Designing a minibinder for a Deinococcus RelE/ParE toxin

The surface this binder covers spans strands and two helical stretches, with nonpolar side chains lying among charged ones. It belongs to a RelE/ParE family toxin from a type II toxin-antitoxin system of Deinococcus.

The target sequence: MPRKKKPTEPATTPTFEFLVKFDAHAAADLERIDDHATVTAILQQSMGLRTEPLKQGKPLKKALKGYRCVQVTGQHHQIVYRVIKQAENVVIAVVSVHINRDRDANDSAGDRLR

The starting binder, 64 residues with two helices: DLEAEKRAFLKGFIRLQGELFALDQEAEKNGLKPSKEQTERWKELEEEFDRRMKEFEEERKKRQ

This is the structural model for those sequences.
């Protein structure tokens, strides 16, 4: 293959395609971060969620039930996200990026979900 | 320079993410799913991100 196989089990194994989408609030969070190395780490962590997104991070509770939170490696930020199945795709919707403190992450995401 | 190019790329990527998300939301308001073309645009954006991040890292190693 050469180039021609990745062994796409061509017709037999259904595969979901993973997509990472940032909602408007998460995009705004990223735009407010001046340090592009920090932005890079956050985006790379977010794209890493394409691999086993339900085995990463921790589930959130209360008003954020159904969302998960993962720590950004090497940074003090957390990413709040949700996994949504849509036909042939699994969408990882990032809804918040926060500095990791006991109260800030849940408070900010909760406010946005109102 | 390389840092400026990377910063500009990241800002453009974030903007495109927001623009594609807004289109998804408009379709949802009308009871529609994202089109096949929209899904391909999302995939292309992710592929560009992966490609450009690899290129930036390789160039950084060349310059130290």
């Amino acid at each position: 293959m050469p180039r021609k196989k990745k062994p796409t089990e061509p017709a037999t194994t259904p595969t979901f395609e993973f997509l990472v989408k940032f909602d408007a609030h998460a995009a705004a969070d990223l735009e407010r971060i001046d340090d592009h190395a920090t932005v890079t780490a956050i985006l790379q962590q977010s794209m890493g969620l394409r691999t086993e997104p339900l085995k990463q991070g921790k589930p959130l509770k209360k008003a954020l039930k159904g969302y998960r939170c993962v720590q950004v490696t090497g940074q003090h930020h957390q990413i709040v996200y949700r996994v949504i199945k849509q036909a042939e795709n699994v969408v990882i919707a990032v809804v918040s990026v926060h500095i990791n403190r006991d109260r800030d992450a849940n408070d900010s995401a909760g406010d946005r979900l109102r | 320079d390389l840092e400026a190019e990377k910063r500009a790329f990241l800002k453009g990527f974030i903007r495109l993410q927001g623009e594609l998300f807004a289109l998804d939301q408009e379709a949802e308001k009308n009871g529609l799913k994202p089109s096949k073309e929209q899904t391909e645009r999302w995939k292309e954006l992710e592929e560009e991100f992966d490609r450009r991040m690899k290129e930036f890292e390789e160039e950084r190693k060349k310059r130290q």

The structures and binding effects described here may be plausible, but all are computed rather than measured. Each round changes the parent sequence, meaning the best binder so far, and "position" always refers to the binder.

Does the binder gain or lose affinity with L to I at position 10, F to E at 13 and E to Q at 46? It loses predicted affinity. On the first helix, I10 shifts from target T40 to V39 and L43, while E13 gives up the ring's contacts with target L43 and M47, a greasy patch that probably disfavors charge. On the second helix, Q46 still bonds to the target backbone but loses the salt bridge to target R50.

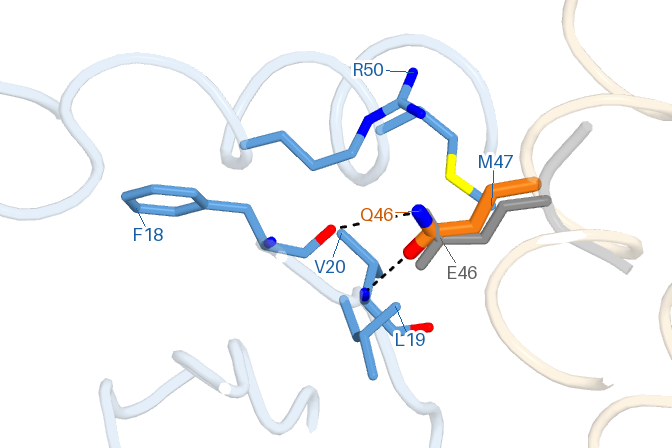
E to Q at position 46 near target V20 and R50, with the old side chain gray, the new one orange and target residues blue. The close-ups each come from a single predicted structure, whose polar contacts are dashed; the discussion ignores those that don't recur across predictions.

True or false: E to Y at position 3, L to F at 10 and M to N at 53 strengthen binding? False; predicted binding gets much weaker. Y3 loses a hydrogen bond to target H36, but F10 adds contact with target L43 and N53 bonds to target Q44. These contacts do not explain so large a drop.

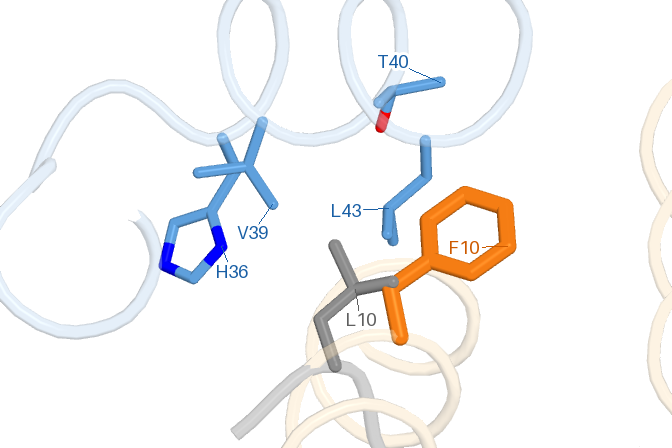
L to F at position 10, near target T40 and L43.

Is binding up, down or flat after R to E at position 7, Q to Y at 17, P to A at 34 in the loop and E to D at 46? Far down in the prediction, with no reliable placement of the binder. The parent's Q17 and E46 hydrogen-bond to the target backbone, which bulky tyrosine and short aspartate may fail to do.

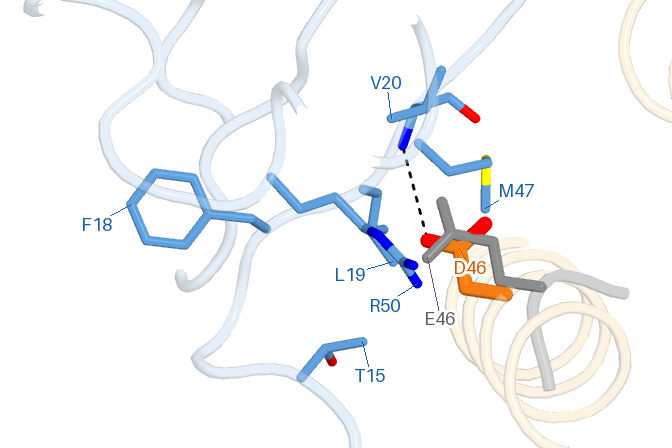
E to D at position 46, near target V20 and R50.

Is affinity gained or lost with F to Y at position 21, P to Y at 34 and T to Y at 39? Neither; predicted affinity is about the same. Y21 keeps a ring against target F22 and D23, while Y34 and Y39 hydrogen-bond to target K21 and E17 respectively. The added contacts bring no clear benefit, so the parent sequence stays.

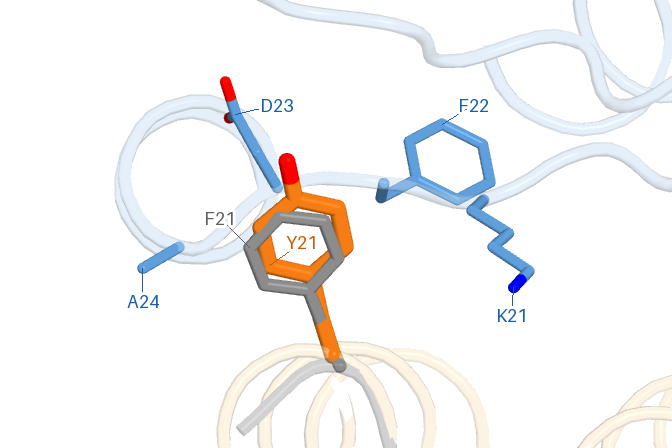
F to Y at position 21, near target K21, F22 and D23.

Is it true that R to K at position 7, F to Y at both 13 and 21, and F to S at 49 strengthen binding? No; modelled binding is far weaker, and the pose is uncertain. The parent's F13 and F49, one from each helix, cover target L43 and M47. Making both more polar probably spoils that nonpolar cluster.

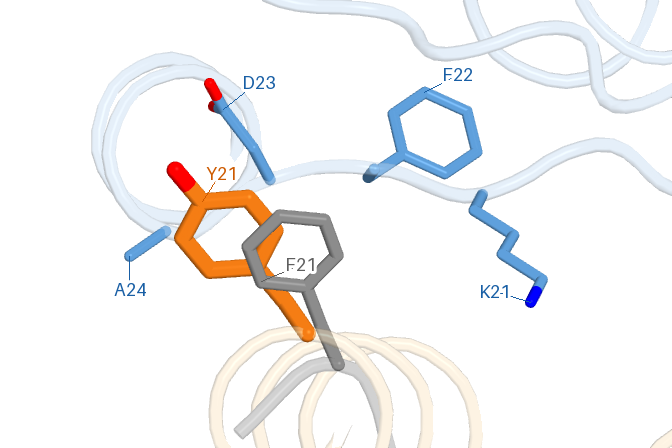
F to Y at position 21, overlaid on the parent's pose near target F22 and D23.

Up, down or flat: where does binding go after Q to K at position 17, F to I at 21, D to E at 24 and E to P at 46? Predicted binding falls sharply, and no dependable pose emerges. Proline may distort the second helix, and it cannot replace E46's bonds to target V20 and R50.

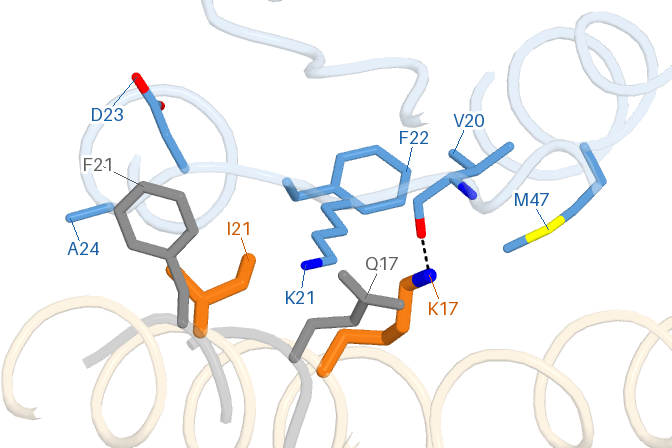
Q to K at position 17 and F to I at 21, near target V20 and F22.

Does affinity rise or fall with L to Y at position 10, W to R at 42 and F to M at 49? Computed affinity falls steeply, leaving the new contacts uncertain. The parent's W42, on the second helix, rests against target L19 and K21, and arginine there might repel the lysine.

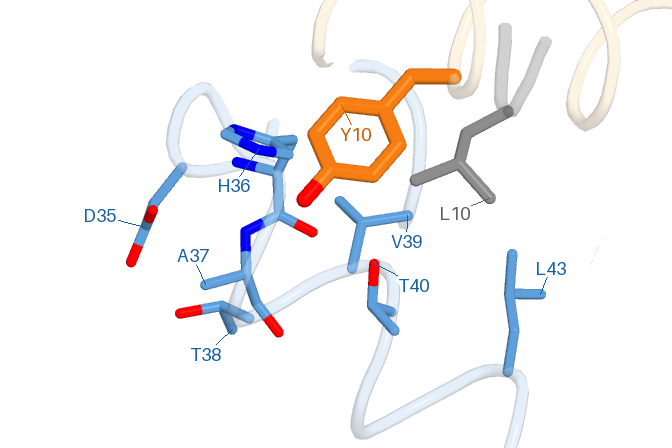
L to Y at position 10, overlaid on the parent's pose near target H36 and T40.

True or false: A to L at position 22, W to H at 42 and E to N at 46 strengthen binding? True, predicted binding improves, and all three enter the parent sequence. On the first helix, L22 reaches target A24, where alanine made no lasting contact. The smaller H42 leaves target L19 but stays against K21. N46 keeps the bond to the target's V20 backbone and the contacts with L19 and M47, though not the R50 salt bridge, suggesting that bridge is dispensable. No single change can take the credit.

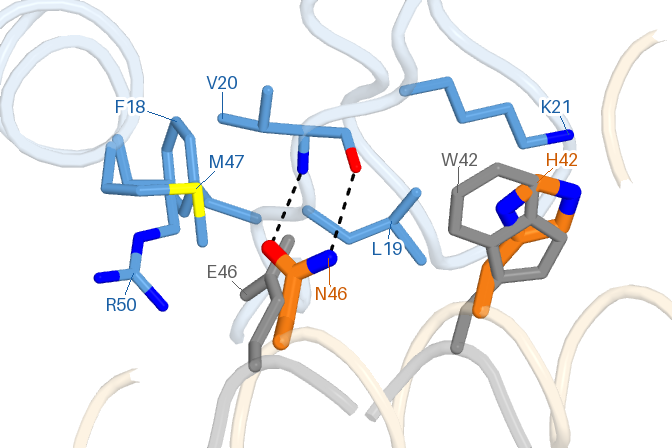
E to N at position 46 and W to H at 42, near target L19, V20 and K21.

Is binding up, down or flat after R to G at position 7, H to Y at 42 and M to Q at 53? Down, as modelled. Y42 still meets target K21, but G7 loses arginine's hydrogen bond to target H36, and Q53 only grazes target Q44. Glycine may also loosen the first helix.

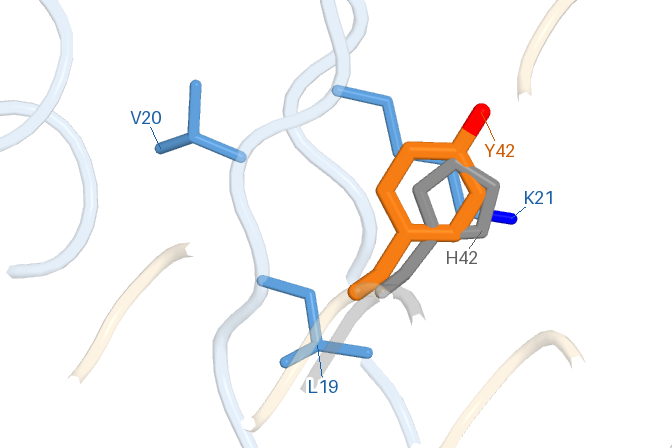
H to Y at position 42, near target L19 and K21.

Does the binder gain or lose affinity with F to Y at position 21, H to K at 42 and N to W at 46? It loses much of its predicted affinity and cannot be placed reliably. Tryptophan probably crowds the spot where N46 meets the target's V20 backbone, while K42 could face a like charge in target K21.

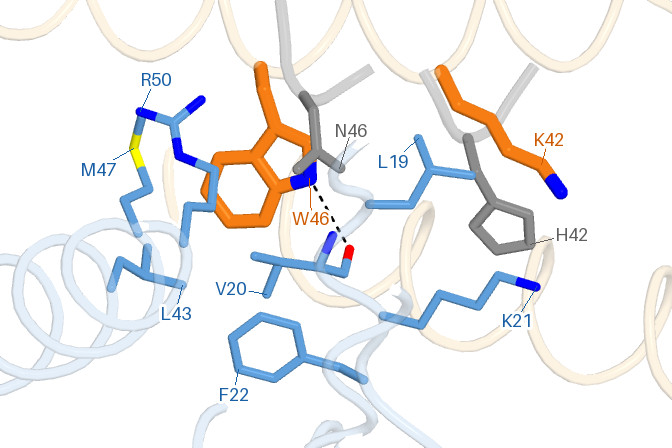
N to W at position 46 and H to K at 42, near target V20, K21 and M47.

Is it true that I to L at position 14, D to E at 24, H to R at 42 and N to Q at 46 strengthen binding? No; computed binding is much weaker. E24 keeps its salt bridge and Q46 adds a backbone bond, but L14 loses target A27 and E31, and R42 puts positive charge beside target K21. Binder Q17 also loses its bond to target F22. These costs appear to outweigh the gains.

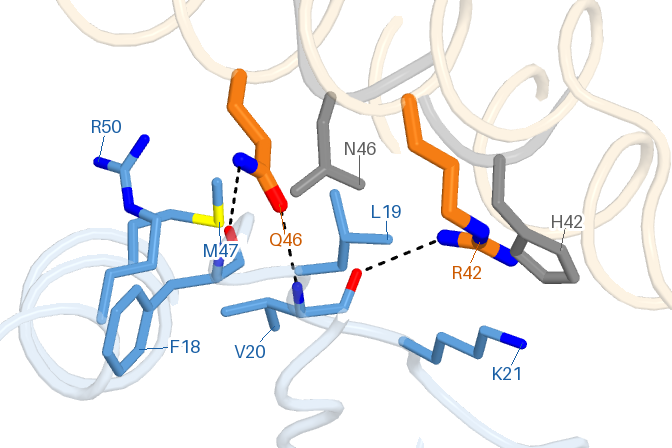
N to Q at position 46 and H to R at 42, near target F18, V20 and K21.

Up, down or flat: what follows Q to N at position 17, P to R at 34, F to A at 49 and D to V at 50? Predicted binding is far down, with no trustworthy pose. A49 lacks the ring that covers target L43, Q44 and M47, and V50 cannot form a salt bridge with target R50. N17 may fall short of the target's F22 backbone.

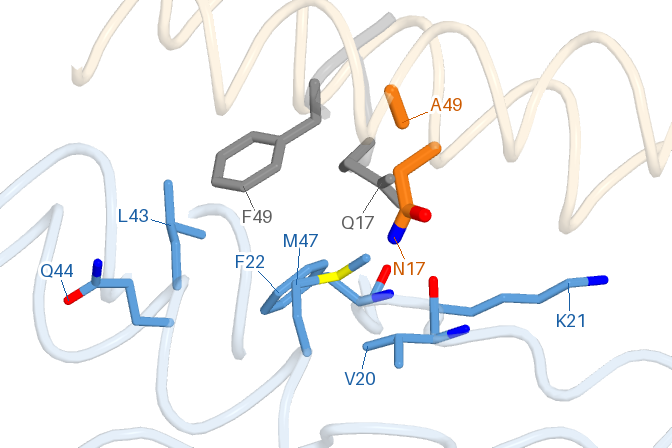
Q to N at position 17 and F to A at 49, near target F22, L43 and M47.

Is affinity gained or lost with K to R at position 6, L to F at 22, D to S at 24 and F to W at 49? A large loss is predicted, and the binder's placement is unclear. Serine removes the charge that pairs with target K21, and tryptophan may be too big for the space beside target L43 and M47.

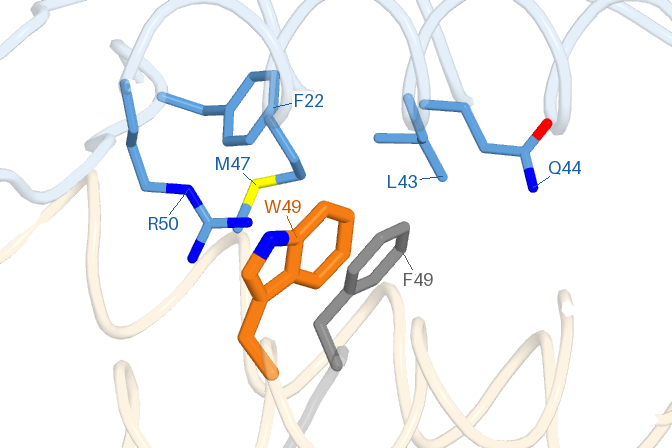
F to W at position 49, overlaid on the parent's pose near target L43 and M47.

True or false: G to M at position 18, K to L at 43 and M to S at 53 strengthen binding? False; predicted binding weakens. M18 settles against target A27, but S53 loses target Q44. On the second helix, binder L43 still touches target E17 and L19 yet lacks lysine's salt bridge to E17 and hydrogen bond to target N89, a plausible cost.

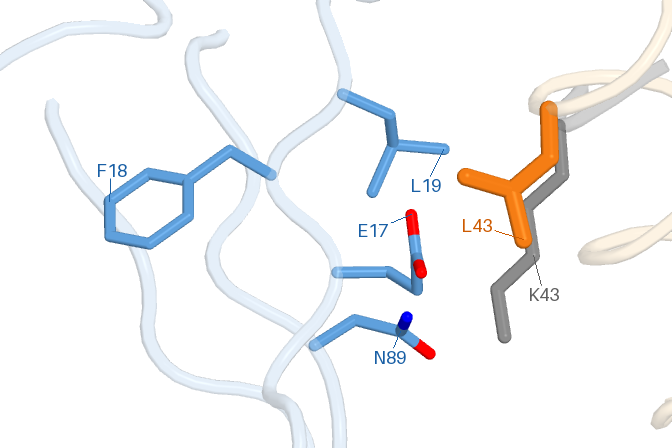
K to L at position 43, near target E17, L19 and N89.

Is binding up, down or flat after K to E at position 6, L to H at 10, F to A at 21 and M to S at 53? Up in the prediction, and all four join the parent sequence. Where K6 only brushed target T40, E6 hydrogen-bonds to target H36, a natural partner for a carboxylate. H10 preserves contact with target T40 and L43, and little A21 trades target K21 and F22 for A24 while keeping D23. S53 now hydrogen-bonds to target Q44, unlike in the previous round, so its role seems to depend on the accompanying changes.

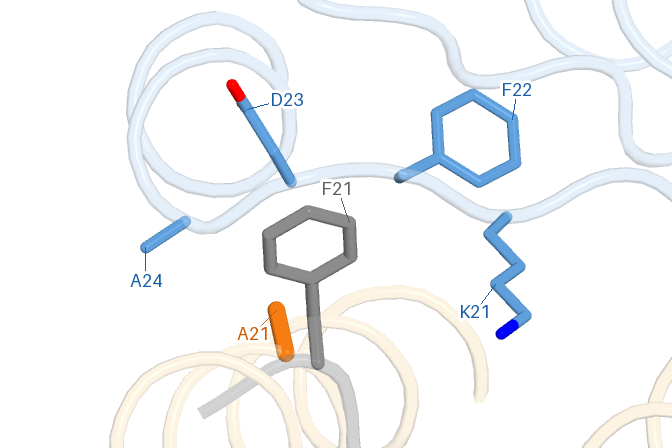
F to A at position 21, near target F22, D23 and A24.

Does affinity rise or fall with I to V at position 14, L to E at 22 and N to P at 46? Modelled affinity falls a long way. V14 keeps isoleucine's partners, and E22 loses only a faint touch on target A24. Proline is the likeliest cause, since it loses the bond to the target's V20 backbone and may bend the second helix.

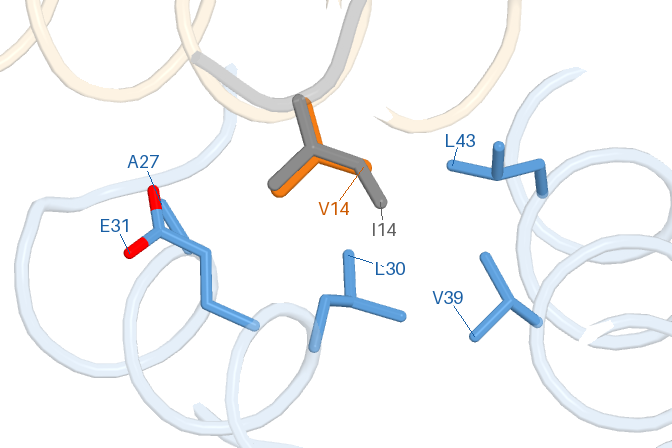
I to V at position 14, with the old binder overlaid on the new pose near target A27, L30 and E31.

The best design comes from round fifteen and includes the changes from round eight. It is predicted to bind far better than the start, with a confidently modelled interface.

Its sequence: DLEAEERAFHKGFIRLQGELALLDQEAEKNGLKPSKEQTERHKELNEEFDRRSKEFEEERKKRQ

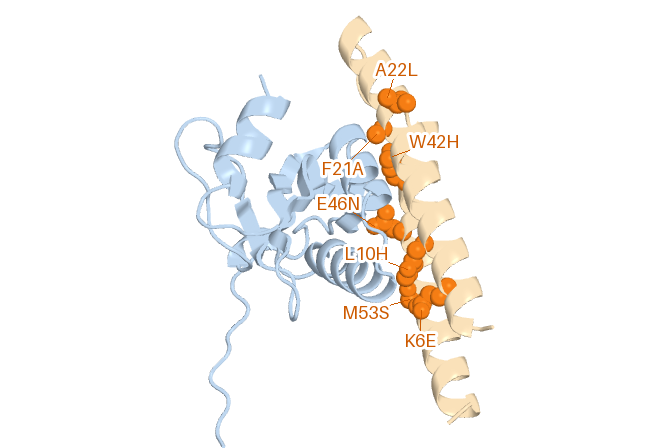
The final complex, with the target pale blue, the binder pale orange and side chains that differ from the start as orange spheres.

Changes always come in groups here, so individual preferences are inferences. The predictions favor a nonpolar core, with binder F13 and F49 over target L43 and M47, and binder I14 against target A27 and L30. Beside it, they favor the amides Q17 and N46, which bond to the target backbone at F22 and V20. Around the edge, binder D24, K43 and D50 pair with target K21, E17 and R50 respectively, binder E6 and R7 meet target H36, and binder S53 bonds to target Q44. Histidine fits at positions 10 and 42, and position 21 needs no ring. The predictions disfavor designs that make the core phenylalanines polar, resize position 49, put arginine or lysine at 42, remove the edge salt bridges, or place proline or tryptophan at 46.